# Substitutions in a nanobody against a PRC-barrel domain-containing protein

The target is a PRC-barrel domain-containing protein: MVDRRLTQMHGLPVVLPDARILGIVHDVVLDEEARTCTHLFVTETTDTIIEGGMHVSIPWSWVRSISDVILLRWFPPTPIPRRPDS

The starting binder is a nanobody (VHH): QVQLVESGGALVQPGGSLRLSCAASGFTVSSDSVSWYRQAPGKEREWVAAINGLVNVISYEDSVKGRFTISRDDARNTVYLQMNSLKPEDTAVYYCARHPPFRRRGKDYWGQGTQVTVSS

Here is the predicted structure of the unmutated complex.
């Protein structure tokens, strides 16, 4: 069994399926009734991915793996960057 | 200033191989994200593969997994895309791109593109 203290989640980079960094984990959201983790609270988000650099809650079901980074298995489609002069 | 220059595009037969190069200047490929994209005639640009040196992650689009390998040479500040088992549907202009570094504002930078044609 591999476990991790919640304080060790703080600061982990959250990485999208295309290897871009979404932001960093600030907190983990719990359902107090079910006593389970439900979301990652992600801050310092990349403003080309999240408009305005807003904080976001990422459902736990989107997480593929947790190690030195958090890899997501899925993220909503984002616009493919265009060339500056295309 | 950031620059990216692709090279290695050629005409090859189906089943052939090519290695594309993306020479970078103005940033360090080992600590940044570099992606390959491609655009076929009449189609939208699509993501192919990425290597993020800051977090040591490599990722591929499903249709190229097992056939394409992205890598980098830190001493030459260059990213490669090794393309094996090429198919006619891989025909496209291939671009490398650098997205804004994590925790920094900015815009994407693109190379000029290199033409890959897979045809008998």
């Amino acid at each position: 069994m591999v476990d991790r203290r919640l304080t060790q989640m703080h600061g982990l980079p959250v990485v999208l399926p295309d290897a871009r960094i979404l932001g960093i984990v600030h907190d983990v959201v719990l359902d107090e009734e079910a006593r389970t983790c439900t979301h990652l609270f992600v801050t310092e988000t990349t403003d080309t991915i999240i408009e305005g650099g807003m904080h976001v809650s990422i459902p736990w079901s989107w997480v593929r793996s947790i190690s030195d980074v958090i890899l997501l298995r899925w993220f909503p489609p984002t616009p493919i960057p265009r060339r500056p002069d295309s | 200033q950031v620059q990216l220059v692709e090279s290695g595009g050629a005409l090859v037969q189906p089943g052939g191989s090519l290695r594309l190069s993306c020479a970078a200047s103005g940033f360090t490929v080992s600590s940044d994200s570099v992606s390959w994209y491609r655009q076929a005639p009449g189609k939208e640009r699509e993501w192919v593969a990425a290597i993020n040196g800051l977090v040591n992650v490599i990722s591929y689009e499903d249709s190229v997994k097992g056939r394409f390998t992205i890598s980098r040479d830190d001493a030459r500040n260059t990213v490669y895309l090794q393309m094996n088992s090429l198919k006619p549907e891989d025909t496209a202009v291939y671009y490398c791109a650098r997205h804004p570094p994590f925790r920094r504002r900015g815009k994407d930078y693109w190379g000029q593109g290199t033409q890959v044609t897979v045809s008998s």

The site consists mostly of target loops. The binder's CDR2 lies along target Pro17 to Ala19 and neighboring nonpolar side chains, CDR3 reaches target Ile21, Ile24 and Glu44, and the framework covers target Ile80 to Pro84. Numbering is sequential along each chain, with no antibody scheme applied.

Every structure and binding effect here is computed, not measured. Each variant is made from the current lead, meaning the best design so far.

## P100L and P101T

These substitutions replace two CDR3 prolines, neither in steady contact with the target. The predicted binding outlook is positive, and the variant becomes the current lead.

Binder Leu100 rests against target Thr46 and Thr48, while Thr101 only grazes that Thr46. Elsewhere, binder Arg45 gains a hydrogen bond to the backbone of target Arg82, and binder Leu54 meets target Ile21. Added packing or a less constrained loop could explain the gain.

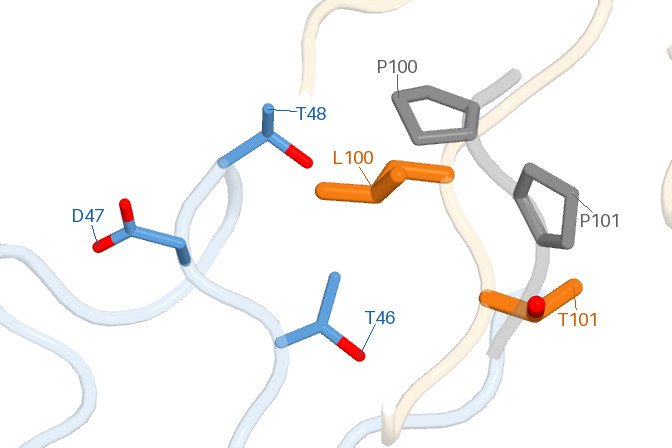
P100L and P101T near target Thr46, Asp47 and Thr48, with old side chains in gray, new ones in orange and target residues in blue. Only one of the repeated predictions is pictured each time, with dashes for its possible hydrogen bonds; the text goes by what most predictions agree on, which may be fewer bonds.

## S59G and R103S

Binder Ser59 in CDR2 hydrogen-bonds to the backbone of target Pro17, and Arg103 in CDR3 forms a salt bridge with target Glu44. Relative to the current lead, S59G with R103S makes the predicted interaction far weaker.

No reliable binding mode emerges. Glycine has no hydroxyl and serine no positive charge, so the pair probably removes two polar anchors at once.

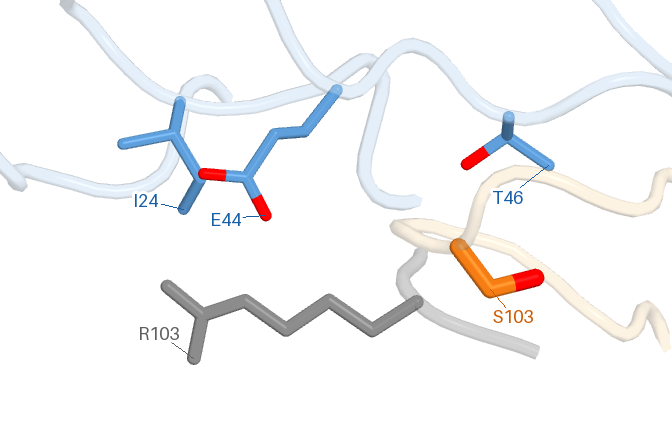
R103S overlaid on the earlier design's pose, with target Ile24, Glu44 and Thr46.

## S35F and N52G

Ser35 in CDR1 lightly brushes target Asp18, while Asn52 in CDR2 sits against target Ala19 and hydrogen-bonds to its backbone. With S35F and N52G present, the binder's hold is expected to loosen sharply.

The complex cannot be modelled with confidence. Glycine cannot supply the side-chain hydrogen bond, and phenylalanine may crowd the target loop.

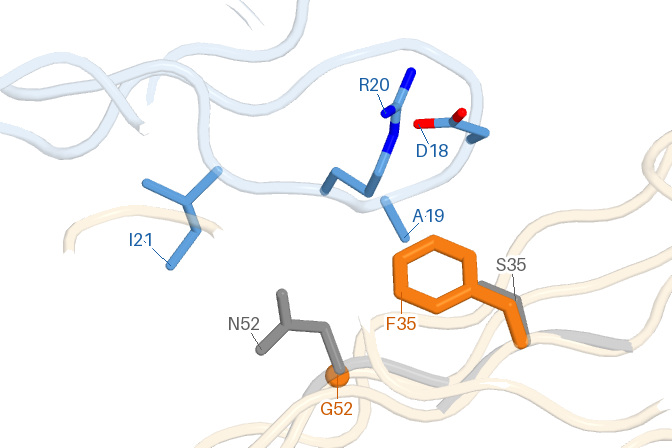
N52G and S35F overlaid on the earlier pose, beside target Asp18 to Ile21.

## R103K and Y109T

In CDR3, Arg103 both leans on target Glu44 and pairs with its charge, whereas Tyr109 has no steady partner. The computed verdict on R103K with Y109T is an equivalent binder, so the current lead stays.

Binder Lys103 still touches target Glu44 but lacks the salt bridge, and binder Thr109 remains unengaged. A long, positive side chain near the glutamate may be enough in this setting.

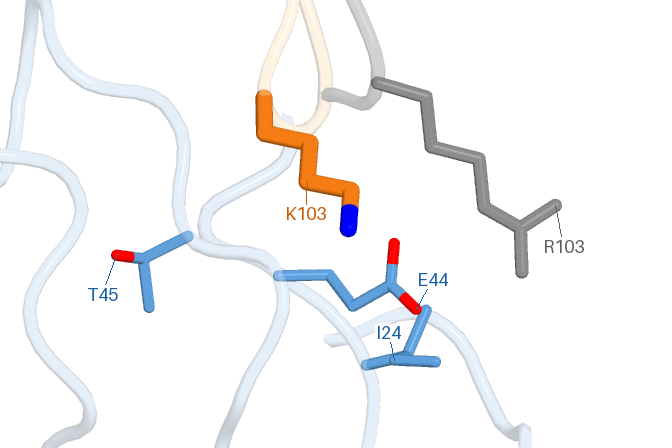
R103K with target Ile24, Glu44 and Thr45.

## L54I and S59W

Both substitutions fall in CDR2, where Leu54 contacts target Ile21 and Ser59 bonds to the backbone of target Pro17. Following L54I and S59W, the complex is predicted to be much less stable.

There is no dependable structure to inspect. Tryptophan may be too large for the serine's place, though isoleucine's branching close to the backbone could also disturb the loop.

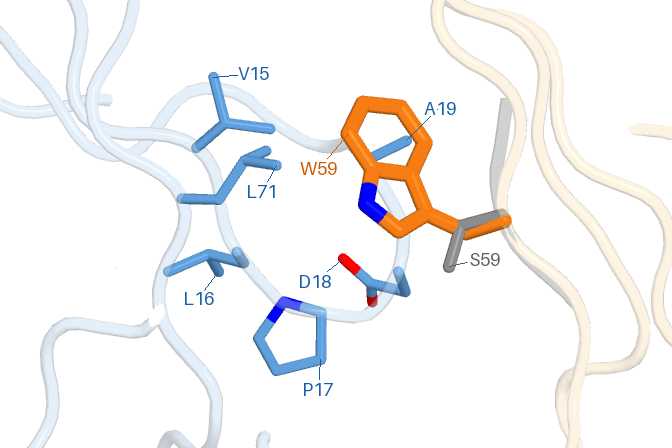
S59W overlaid on the earlier pose, with target Val15 to Ala19 and Leu71.

## G106Y and D108T

In CDR3, Gly106 skims target Thr48 and Asp108 rests against it. The predicted outlook for G106Y with D108T is strongly negative.

The binder's placement becomes uncertain. Glycine permits backbone angles that tyrosine disfavors, and threonine removes a charge, so either might reshape CDR3.

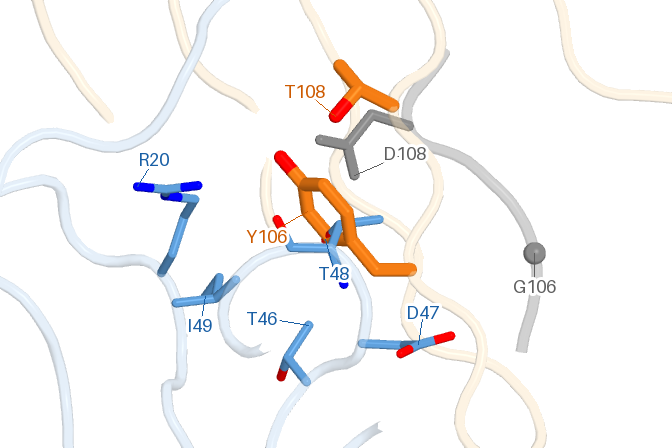
G106Y and D108T overlaid on the earlier pose, near target Arg20 and Thr46 to Ile49.

## V55I and F102L

Val55 in CDR2 touches target Pro13, Ile21 and Val69. Phe102 in CDR3 lies against target Ile21 and Ile24, and its backbone hydrogen-bonds to target Thr46. Compared with the current lead, V55I with F102L greatly weakens predicted binding.

Both substitutions preserve nonpolar character, which suggests a problem of shape. Without a trustworthy pose, contacts cannot say which is responsible.

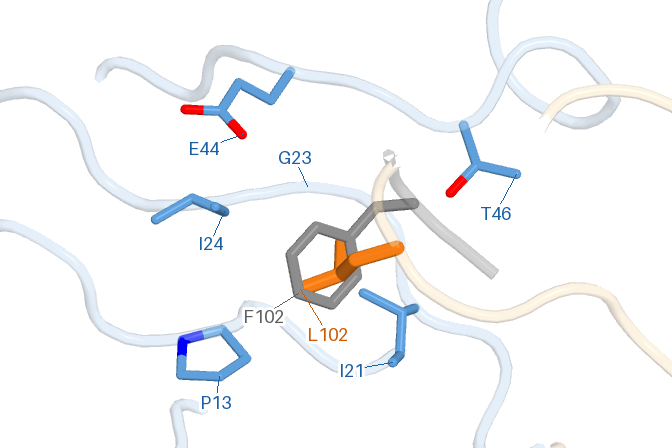
F102L among target Pro13, Ile21, Gly23, Ile24, Glu44 and Thr46.

## D108F and Y109L

Near the end of CDR3, Asp108 contacts target Thr48, and Tyr109 makes no lasting contact. With D108F and Y109L in place, the modelled hold on the target loosens greatly.

No convincing complex results. Binder position 109 has already tolerated threonine, so suspicion leans toward swapping the small, charged aspartate for an aromatic ring, although leucine is not cleared.

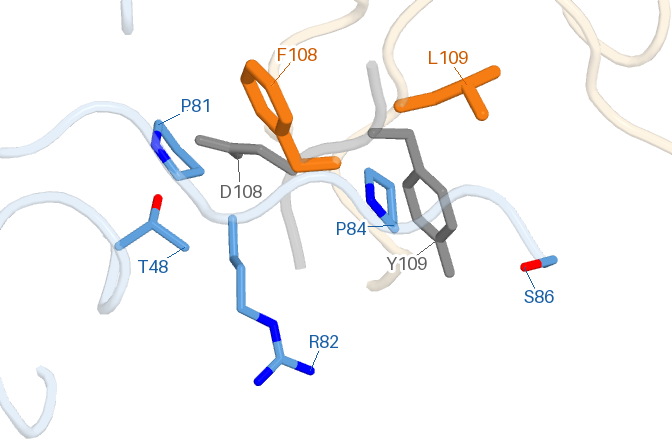
D108F and Y109L with target Thr48, Pro81, Arg82, Pro84 and Ser86.

## S33I and F102L

Ser33 in CDR1 only just reaches target Ala19 and Arg20, while binder Phe102 covers target Ile21 and Ile24. The predicted verdict on S33I with F102L is an improved binder, and both substitutions join the current lead.

Binder Ile33 now fits against target Arg20 and Ile21. Binder Leu102 keeps both target isoleucines and adds Gly23, but loses the backbone hydrogen bond to target Thr46. The new isoleucine plausibly fills space that serine leaves open. Since F102L also appears in a much poorer variant alongside V55I, its partner evidently matters.

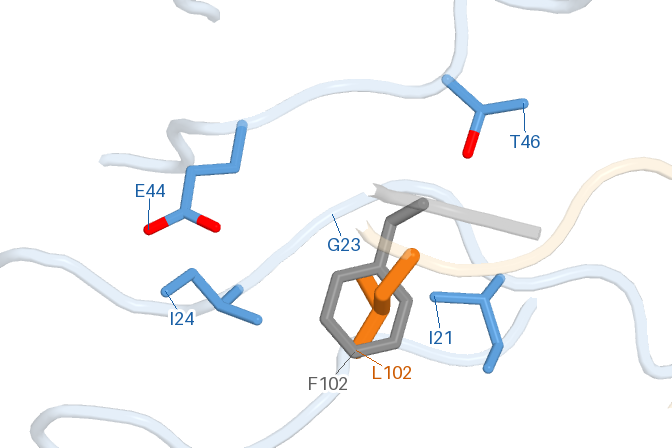
F102L with target Ile21, Gly23, Ile24, Glu44 and Thr46.

## R104E and K107R

In CDR3, Arg104 has no steady target contact and Lys107 grazes target Thr48. After R104E and K107R, the complex is computed to be more stable, making this the current lead.

Binder Glu104 also lacks a partner, and Arg107 merely brushes target Thr48 and Asp85. These contacts do not explain the gain. One possibility is reduced repulsion within a very positive loop.

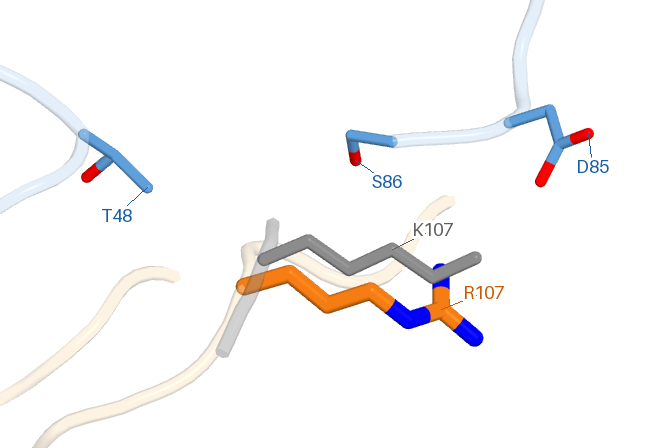
K107R near target Thr48, Asp85 and Ser86.

## S35R and A50W

Ser35 in CDR1 and Ala50 in CDR2 both lightly touch target Asp18, and the alanine also skims target Ala19. The binding outlook for S35R with A50W is predicted to be very poor.

The binder finds no well-defined position. Arginine could in principle pair with the aspartate, but two bulky side chains probably leave too little room for this target loop.

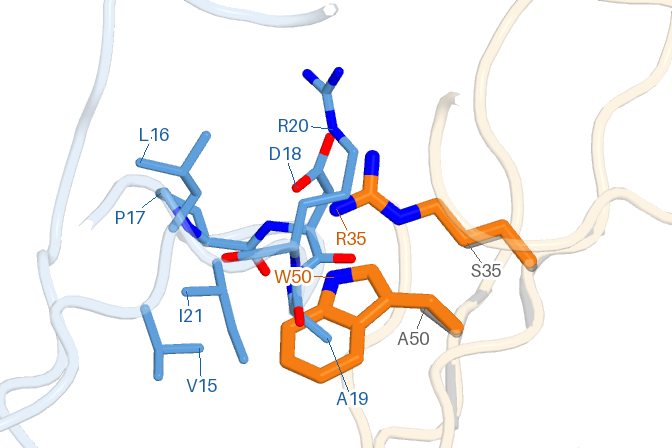
A50W and S35R overlaid on the earlier pose, along target Val15 to Ile21.

## L100P and R107S

In CDR3, Leu100 contacts target Thr46 and Thr48, and Arg107 lies at the fringe of target Thr48 and Asp85. L100P with R107S makes the predicted interaction neither stronger nor weaker, and the current lead is kept.

The restored binder Pro100 touches target Thr46, while Ser107 grazes target Thr48. Neither larger side chain seems essential here, which cautions against crediting leucine alone for the earlier gain from P100L and P101T.

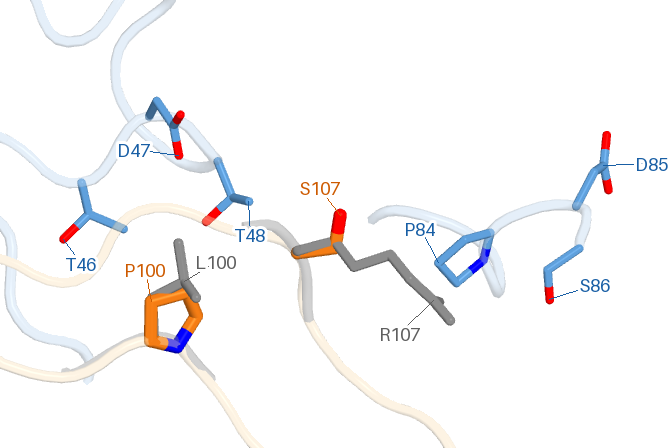
L100P and R107S with target Thr46 to Thr48 and Pro84 to Ser86.

## I33T and R103K

Ile33 in CDR1 sits against target Arg20 and Ile21, and binder Arg103 bridges to target Glu44. Given I33T and R103K, the binder's hold is expected to loosen severely.

Binder Thr33 trades both partners for target Ala19, and Lys103 scarcely reaches target Glu44. R103K is tolerated in its earlier pairing, so lost nonpolar bulk at binder position 33 is a likely cause, perhaps compounded by the missing salt bridge.

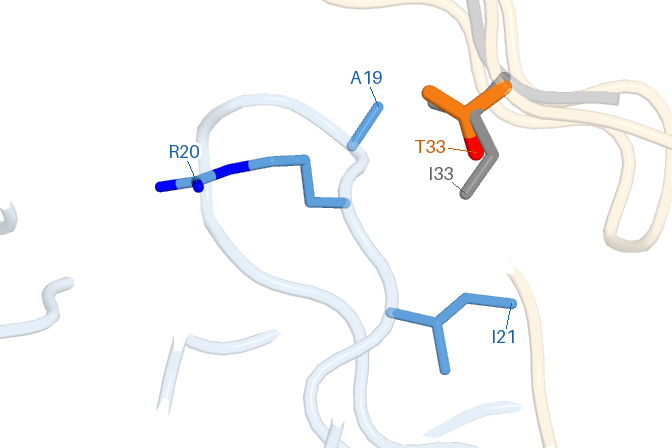
I33T beside target Ala19, Arg20 and Ile21.

## S35G and R105S

Ser35 in CDR1 has marginal contact with target Asp18, and Arg105 in CDR3 forms a salt bridge with target Asp47. S35G with R105S is predicted to give an equivalent binder and is not carried forward.

Binder Gly35 makes no steady contact, Ser105 only brushes target Asp47, and binder Ser59 gains contact with target Asp18. The lost salt bridge may contribute little, as is common when water competes for the charges.

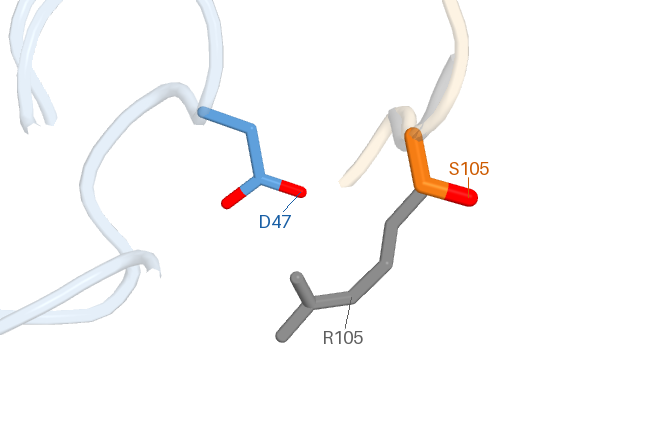
R105S next to target Asp47.

## S59N and D108T

Ser59 in CDR2 bonds to the backbone of target Pro17, and Asp108 in CDR3 leans on target Thr48. Following S59N and D108T, the modelled complex is far less stable.

No pose is reliable. Asparagine can donate a hydrogen bond, but its extra length may spoil the geometry. D108T also features in an earlier large loss, so either substitution could be responsible.

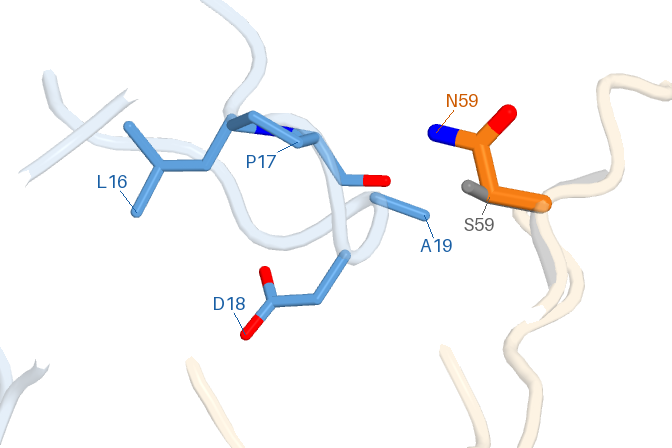
S59N overlaid on the earlier pose, with target Leu16 to Ala19.

## V55I and R107D

In the current lead, Val55 in CDR2 contacts target Val69, and Arg107 in CDR3 grazes target Thr48 and Asp85. The predicted outlook for V55I with R107D is negative, so neither is kept.

Binder Ile55 adds target Val15, but binder Ile33, Leu54 and Arg103 lose their packing against target Arg20, Ile21 and Glu44, respectively. The larger side chain may nudge the binder out of position, or the new aspartate may be repelled by target Asp85.

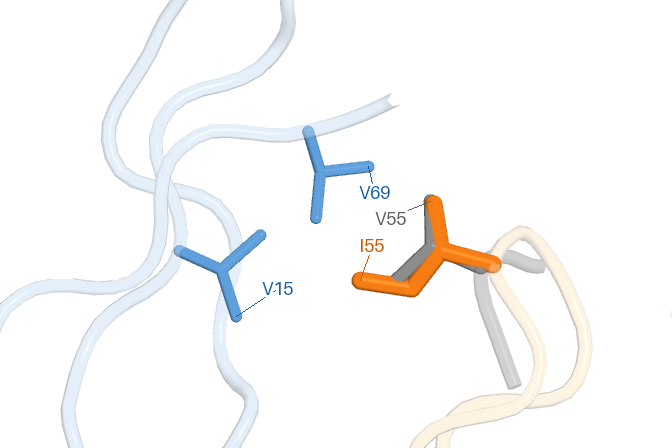
V55I with target Val15 and Val69.

## The final design and what this target wants

The best design overall carries S33I, P100L, P101T, F102L, R104E and K107R: QVQLVESGGALVQPGGSLRLSCAASGFTVSSDIVSWYRQAPGKEREWVAAINGLVNVISYEDSVKGRFTISRDDARNTVYLQMNSLKPEDTAVYYCARHLTLRERGRDYWGQGTQVTVSS

It is predicted to bind far better than the starting nanobody, with moderate confidence in the modelled interface.

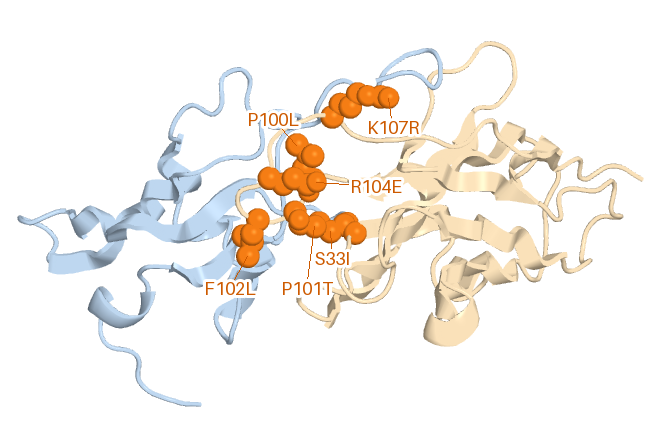
The whole final complex, with the target in pale blue, the binder in pale orange and side chains that differ from the start as orange spheres.

The predictions favor nonpolar coverage around target Ile21 and Ile24, supplied by binder Ile33, Leu54 and Leu102. They also favor keeping binder Asn52 and Ser59, short polar residues that bond to the target backbone at Ala19 and Pro17, and a long positive side chain, most safely Arg103, facing target Glu44. Binder Asp108 beside target Thr48 is worth preserving, since every variant replacing it fares much worse. Framework Tyr37, Arg45, Tyr95 and Trp110 cover target Ile80 to Pro84, though no substitution tests them.

The predictions argue against bulk at binder positions 35, 50 and 106, isoleucine at 55 and a negative charge at 107. Binder positions 100 and 105 look more forgiving. Because all substitutions come in pairs, each of these single-position preferences remains an inference.